The target is an Imm1 family immunity protein from Burkholderia, or possibly one domain of it: MYADDFDGENEVATLDELIEFLGRKPAFNANNFTLTFEDDGFPQLNIFSKDEIAVVYYMDAGENFVSQGRSREVAVETFYENKLGGEVKLAKSCVVAKDEAIEAAKQFFSTRKRPDVLSWDEL

The starting binder is a nanobody: DVQLVESGGGLVQPGGSLRLSCAASESIFGIYPMAWYRQGPGEQRELVAVIIGSRIKNYADSVKGRFTISRDNAKNMVYLLMSNLRPEDTAVYYCNRGRRAPWGQGTQVTVSS

Computed backbone of the complex, before any changes:
């Protein structure tokens, strides 16, 4: 599986390698992961991670989904798209626990389909 | 809330090109996800393109390879470059931050010989 983060392009071949990779926090106690099996980058699981929280996107063939979290607060949470900063403001209603994002990534690795361990909102 | 105004629509021949613009009413600090949608006659509104941050882009299969989404945060602008237009691309085009946000009036694109 192709796996990108703040430090560039990688490949992961096992669930253990995936879990280790998803633990990386190169800057701001944060990362942005791009996970895909295909050279064109889709289907893709994209994970913004900061501290112990995340926002997850699943994107394929005109289908686009964002994780649905538990917060009902009308506010934003700041994430980062690169190790120099690049702030991305995401709705707090989309925020999930990092452990939930890791479980979603494991399911994507095994099935190559949209993980059902998360609730999703269609874009 | 940020108000969004679509422009750049018009009448174009098949195979032609248009660039749609989406102007935000106020400065957007940081990068919000932005999207283009379209609604054809008697059809449901469909997602056409999405941009998340500065680099994450995706498209509906029907427009992949022909349409390009981009943004200019300094100008509070989002763009949709449409190339090789077809009659089935005829629709009212909308930009939005998400399907649950208030909708603007859109901009009409008509592809006809």
């Amino acid at each position: 599986m192709y796996a990108d983060d703040f430090d560039g392009e990688n490949e992961v071949a096992t669930l253990d390698e995936l879990i280790e990779f998803l633990g990386r926090k190169p800057a701001f106690n944060a990362n942005n992961f791009t996970l895909t099996f295909e050279d064109d980058g889709f289907p893709q699981l994209n994970i913004f991670s900061k501290d112990e929280i995340a926002v997850v996107y699943y994107m394929d063939a005109g289908e686009n989904f964002v994780s649905q979290g538990r917060s009902r607060e009308v506010a934003v949470e700041t994430f980062y798209e690169n190790k120099l900063g690049g702030e991305v403001k995401l709705a707090k209603s989309c925020v999930v626990a990092k452990d939930e994002a890791i479980e979603a990534a494991k399911q994507f690795f095994s099935t190559r389909k949209r993980p059902d361990v998360l609730s999703w909102d269609e874009l | 809330d940020v108000q969004l105004v679509e422009s750049g629509g018009g009448l174009v021949q098949p195979g032609g090109s248009l660039r749609l613009s989406c102007a935000a009413s106020e400065s957007i600090f940081g990068i919000y996800p932005m999207a283009w949608y379209r609604q054809g006659p008697g059809e449901q509104r469909e997602l056409v393109a999405v941009i998340i941050g500065s680099r994450i882009k995706n498209y509906a299969d029907s427009v992949k390879g022909r349409f390009t989404i981009s943004r200019d945060n300094a100008k509070n602008m989002v763009y949709l470059l449409m190339s090789n237009l077809r009659p089935e691309d005829t629709a009212v085009y909308y930009c939005n931050r998400g399907r649950r946000a208030p909708w603007g009036q859109g901009t009409q694109v008509t592809v006809s010989s």

The site spans target strands bearing Asn46, Phe48, Tyr57, Met59, Asn64, Lys89 and Leu90, and loops bearing Phe42, Glu81 and Leu123. Residues are numbered sequentially along each chain, not by an antibody scheme. All structures and outcomes here are computed, and none has been tested experimentally. Each round mutates the baseline, the best binder so far.

## Round 1

Q: Should G30N, I56L, G98I and R99K together bind worse than the starting design?

A: No, better binding is predicted, and all four enter the baseline. In CDR2, Leu56 keeps isoleucine's contacts with target Phe48 and Met59 and adds Asn46 and Tyr57. In CDR3, Ile98 reaches target Leu123, which glycine did not, while Lys99 trades packing there for a hydrogen bond to the target's Glu122 backbone. Asn30 in CDR1 makes no lasting contact, and binder Arg100 loses its salt bridge to target Asp121. Fuller hydrophobic packing may explain the gain, but no mutation is isolated.

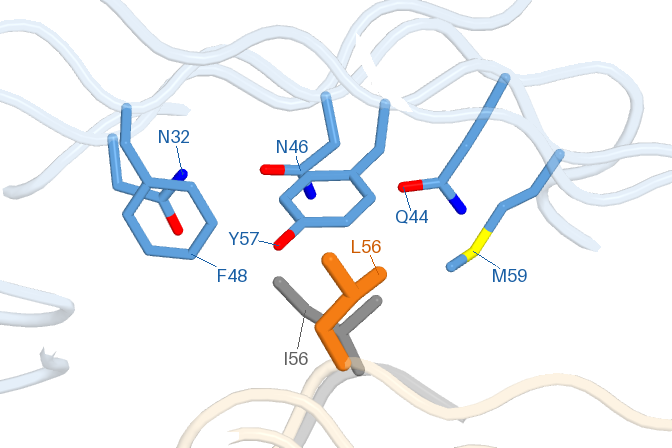
I56L near target Phe48, Tyr57 and Met59, with the old side chain gray, the new one orange and target residues blue. Throughout, dashed lines are the polar contacts of just the one model drawn; the discussion ignores those that don't recur across predictions.

## Round 2

Q: Might Y32N with A101G bind more poorly?

A: No, it is expected to bind better, and both are kept. Binder Tyr32 lay against target Val76 and Lys89; the smaller asparagine hydrogen-bonds to the Lys89 backbone and packs against Leu90. Binder Phe29 gains contact with Lys89, though Ile31 loses its backbone bond there. Position 101 has no steady contact either way, so Asn32 is the likelier, but unproven, contributor.

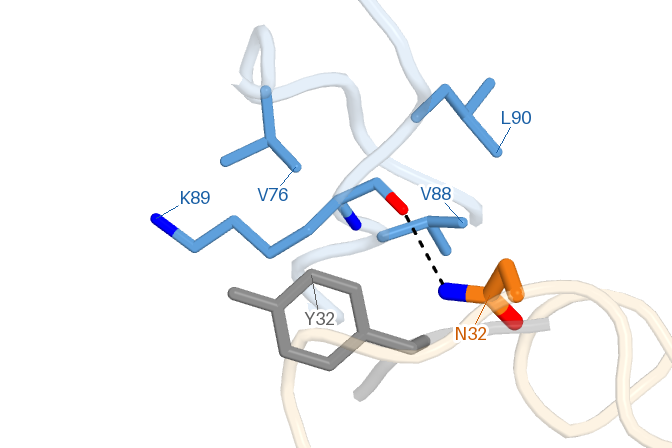
Y32N beside target Lys89 and Leu90.

## Round 3

Q: Is N32Y with I98F beneficial, detrimental or neutral?

A: Strongly detrimental in the prediction. Restoring tyrosine exchanges the bond to the target's Lys89 backbone for packing on Val76 and Lys89. Binder Phe98 keeps target Leu123 and adds Val66, but binder Pro33 loses Leu123. Either the lost bond or the added bulk could be responsible.

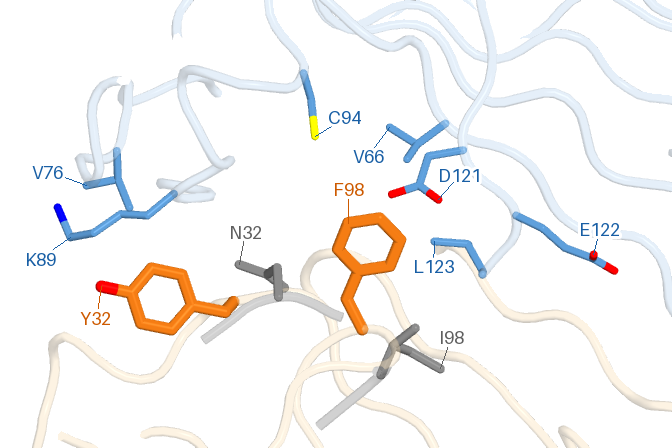
N32Y and I98F with target Val66, Val76, Lys89 and Leu123.

## Round 4

Q: Should G53I with N58G bind worse than the baseline?

A: Yes, far worse by prediction. In CDR2, Ile53 packs against target Phe48 and Glu81, where glycine made little contact. Gly58, however, gives up asparagine's packing on target Phe42, Met59 and Asn64 and its hydrogen bond to Asn64. The binder shifts, and its Asn32 loses its contacts.

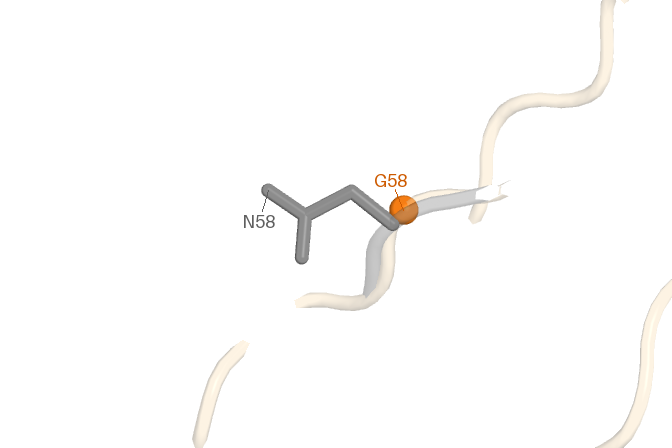
N58G, with the old binder laid onto the new pose and no target residue close enough to draw.

## Round 5

Q: Might N30R with G53H bind more poorly?

A: Yes, much poorer binding is expected, with no reliable pose. Binder Asn30 had come to rest on target Lys89, and Gly53 grazed Glu81 and Val88. Arginine may repel the lysine, or histidine may need more room than is available.

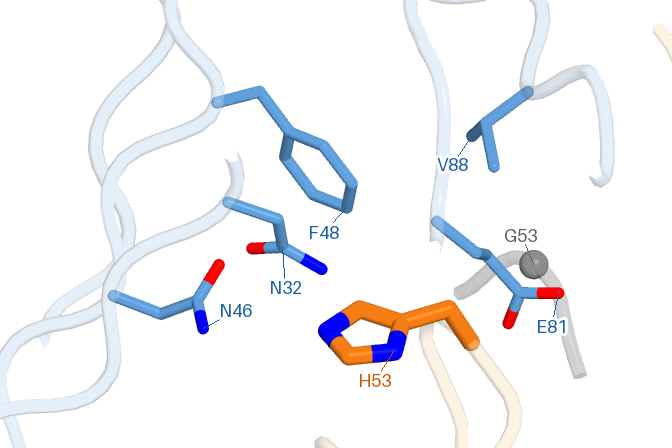
G53H near target Phe48, Glu81 and Val88.

## Round 6

Q: Which label suits S54H: beneficial, detrimental or neutral?

A: Beneficial in the prediction, so it joins the baseline. Serine in CDR2 already hydrogen-bonded to target Glu81 through its backbone and side chain. Histidine keeps both bonds and also packs against the glutamate, so its ring probably adds contact at no polar cost.

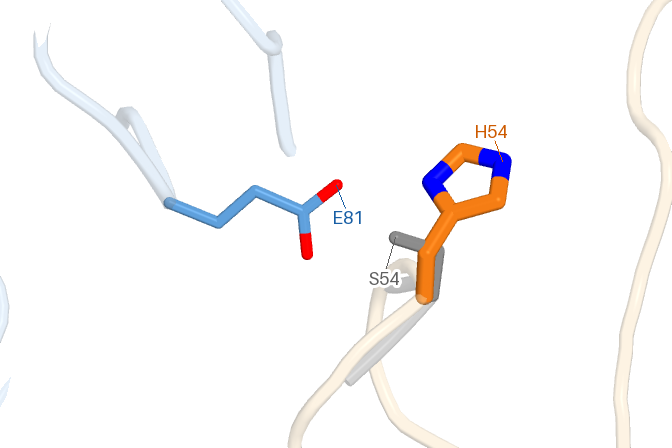
S54H beside target Glu81.

## Round 7

Q: Should N32D bind worse than the baseline?

A: Yes, it is predicted to bind worse. Aspartate packs against target Val88, losing asparagine's contact with Leu90 and its bond to the Lys89 backbone. The two are similar in shape, so the likely cause is that aspartate lacks the amide's hydrogen-bond donor.

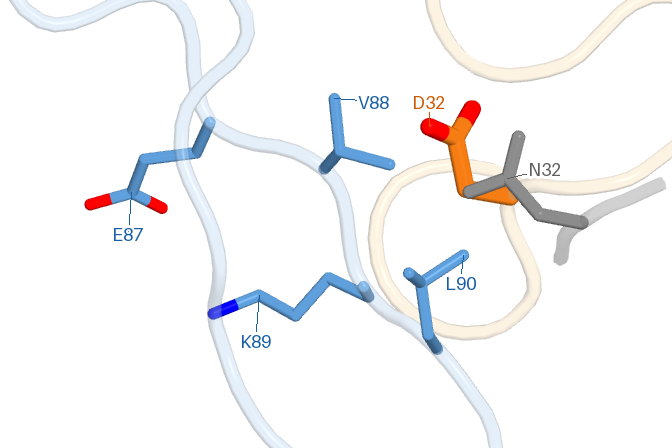
N32D beside target Val88, Lys89 and Leu90.

## Round 8

Q: Might N30Y, I52L, R55L and N58S together bind more poorly?

A: Yes, a large loss is predicted, and no dependable pose emerges. The replaced residues all touched the target: Asn30 at Val76 and Lys89, Ile52 at Phe48 and Tyr57, Arg55 at Glu81, and Asn58 at Phe42, Met59 and Asn64. The blame cannot be apportioned.

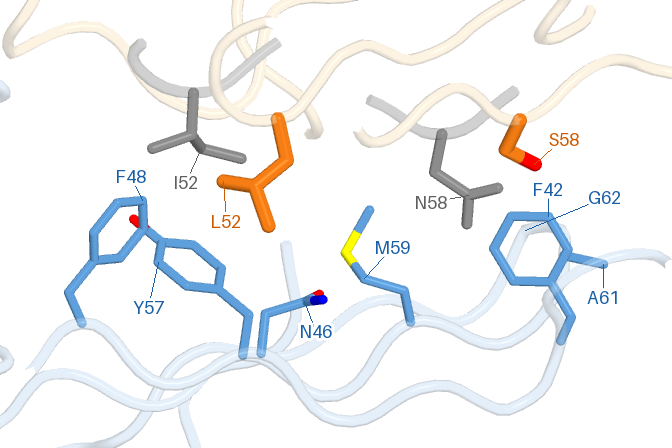
N58S and I52L near target Phe42, Phe48, Tyr57 and Met59.

## Round 9

Q: Is L56N beneficial, detrimental or neutral?

A: Highly detrimental as modelled, leaving the pose uncertain. Binder Leu56 sat against target Asn46, Phe48, Tyr57 and Met59. Asparagine is similar in size but polar, and probably suits this largely hydrophobic patch poorly.

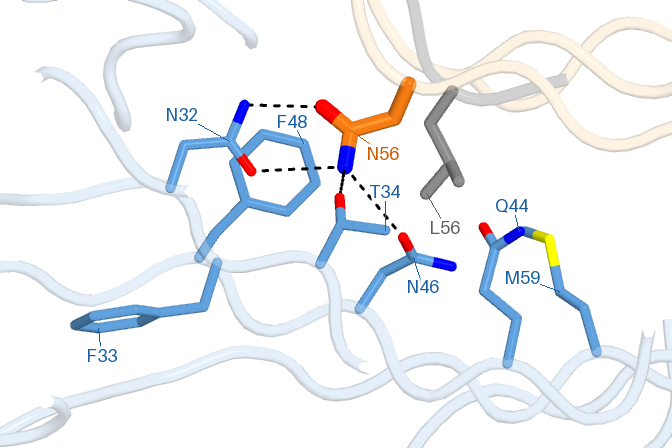
L56N near target Asn46, Phe48 and Met59.

## Round 10

Q: Should F29H, V50S, K57V and Y59H together bind worse than the baseline?

A: Yes, far worse is the prediction, without a trustworthy pose. Binder Phe29 packed against target Glu87 and Lys89, while the other three, all in CDR2, only brushed the target. Losing that packing may matter, as may changes within the nanobody.

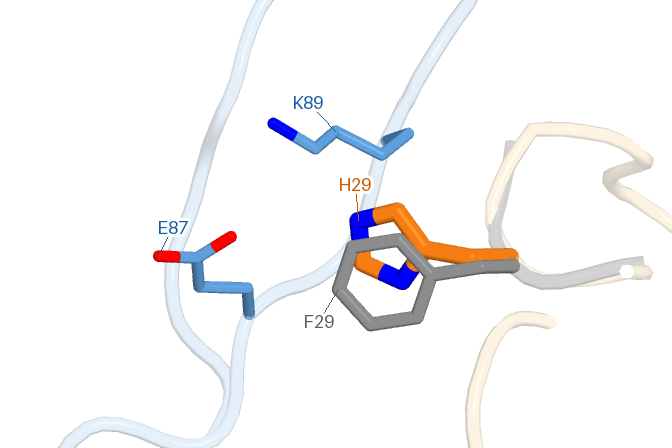
F29H by target Glu87 and Lys89, with the variant laid onto the earlier pose.

## Round 11

Q: Might N30K bind more poorly?

A: Yes, it is expected to bind much more poorly. Binder Asn30 packed against target Val76 and Lys89, which the new lysine hardly reaches. A long, positive side chain plausibly fits badly beside Lys89, consistent with round 5.

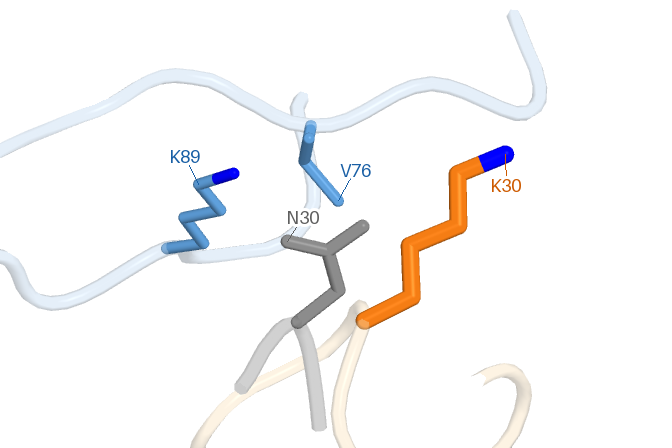
N30K beside target Val76 and Lys89.

## Round 12

Q: Is G53P with L56R beneficial, detrimental or neutral?

A: Very detrimental by prediction, with no settled pose. Proline restricts the CDR2 backbone where glycine allowed freedom, and arginine puts a charge where leucine met target Phe48, Tyr57 and Met59. Either could be enough.

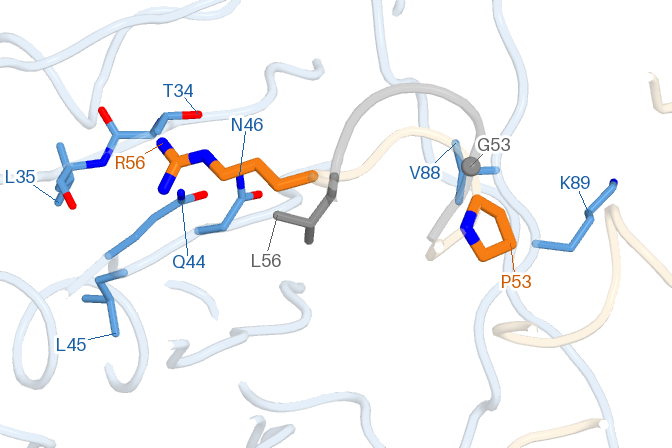
L56R and G53P near target Asn46 and Val88, with the variant laid onto the earlier pose.

## Round 13

Q: Should Y59R bind worse than the baseline?

A: Yes, it is predicted to be far worse, and its placement is unreliable. Binder Tyr59 only skimmed target Gly62, so the contacts do not explain the loss.

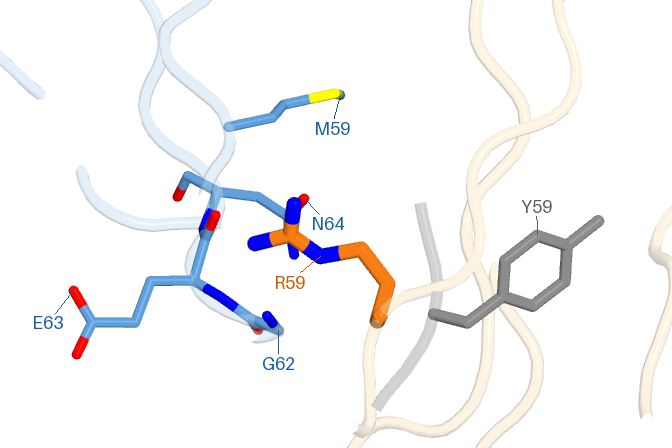
Y59R near target Gly62 and Glu63, with the variant laid onto the earlier pose.

## Round 14

Q: Might N30T, N32D, H54G and L56F together bind more poorly?

A: Yes, much weaker binding is expected. Binder Thr30 moves to target Glu87 and Val88, and Asp32 again lacks the bond to Lys89. Gly54 keeps only the backbone bond to target Glu81. Phe56 leaves target Tyr57 and Met59 for Asn32 and Thr34. Several baseline contacts thus disappear at once.

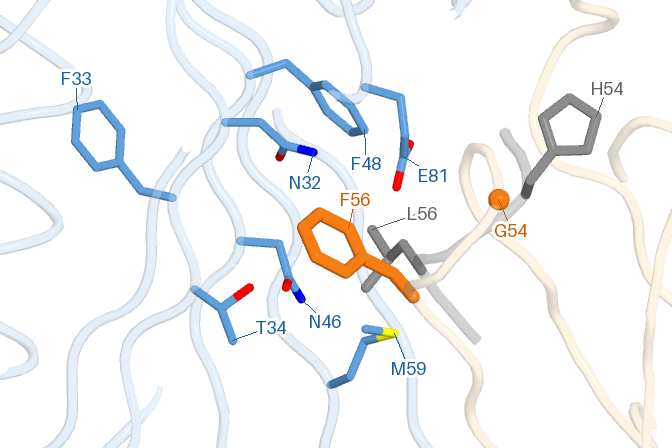
L56F and H54G with target Asn32, Thr34, Phe48 and Glu81.

## Round 15

Q: Is F29N with V50G beneficial, detrimental or neutral?

A: Strongly detrimental in the model. Neither new residue holds a target contact, whereas binder Phe29 covered target Glu87 and Lys89, and Val50 lightly touched Met59 and Asn64. Removing nonpolar bulk at either position may be the cause.

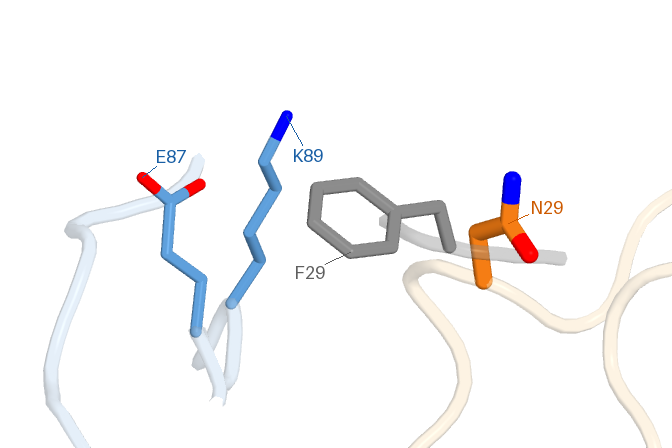
F29N near target Glu87 and Lys89.

## Round 16

Q: Should L56I bind worse than the baseline?

A: Yes, predicted binding is far worse. Isoleucine still meets target Asn46, Phe48 and Met59 but loses Tyr57. It branches closer to the backbone than leucine, so shape seems to matter as well as hydrophobicity. This suggests that I56L contributed in round 1.

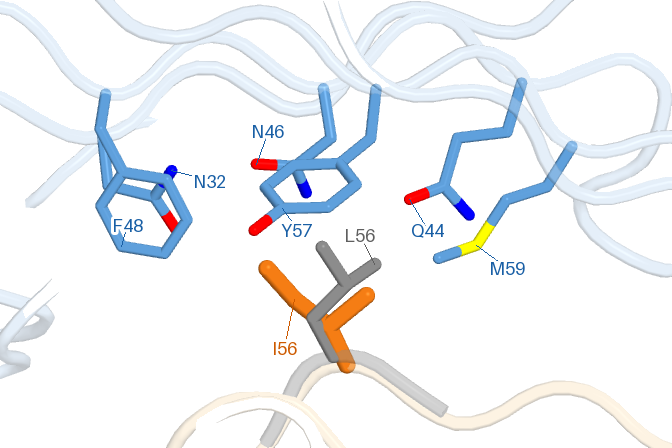
L56I near target Phe48, Tyr57 and Met59.

## Round 17

Q: Might F29Y, N30V, G53P and L56I together bind more poorly?

A: Yes, a large drop is predicted, with no credible pose. Two CDR1 residues that rested on target Lys89 change, and proline again replaces binder Gly53. L56I was costly alone, so little can be concluded about the others.

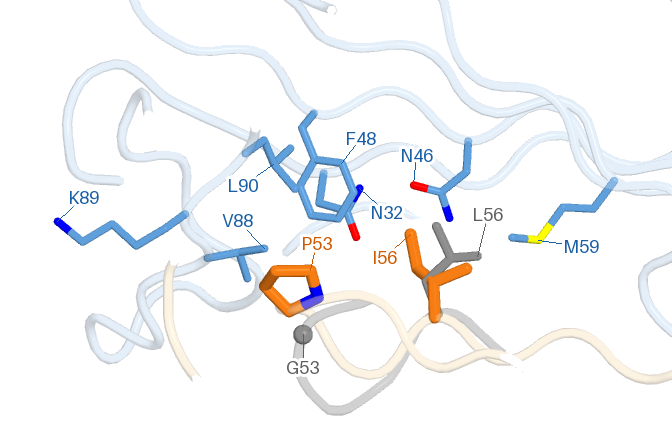
L56I and G53P near target Phe48, Met59 and Val88, with the variant laid onto the earlier pose.

## Round 18

Q: Is F29W with V50A beneficial, detrimental or neutral?

A: Markedly detrimental by prediction. Binder Trp29 keeps phenylalanine's contact with target Lys89 but loses Glu87, and Ala50 loses valine's slight touch on target Met59. These small changes do not readily explain so large a loss.

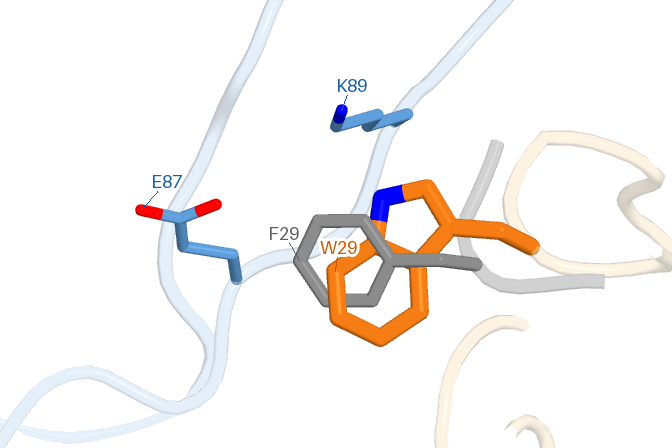
F29W near target Glu87 and Lys89.

## What the predictions favor

The best design is the round 6 baseline, carrying G30N, Y32N, S54H, I56L, G98I, R99K and A101G. It has a confidently modelled interface and is predicted to bind far better than the start.

Its sequence is: DVQLVESGGGLVQPGGSLRLSCAASESIFNINPMAWYRQGPGEQRELVAVIIGHRLKNYADSVKGRFTISRDNAKNMVYLLMSNLRPEDTAVYYCNRIKRGPWGQGTQVTVSS

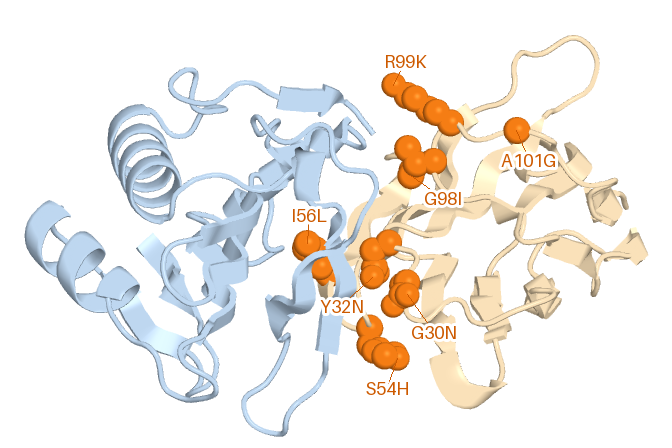
The final complex, with the target pale blue, the binder pale orange and side chains that differ from the start as orange spheres.

Single mutations give the clearest guidance. The predictions favor leucine at binder position 56 against target Phe48, Tyr57 and Met59, and histidine at 54 to bond with and pack against target Glu81. Small, neutral asparagines at binder positions 30 and 32 suit target Lys89, the latter bonding to its backbone.

Other preferences rest on combined mutations. Binder Phe29 and Ile52 supply nonpolar packing, Arg55 holds target Glu81, and Asn58 bonds to target Asn64. Binder Ile98 and Lys99 cover target Glu122 and Leu123.

In the binder, the predictions argue against lysine at 30, aspartate at 32, asparagine or isoleucine at 56, and arginine at 59. Every variant replacing Gly53 or Val50 also fares much worse, though always with other mutations, so even lightly touching positions deserve caution.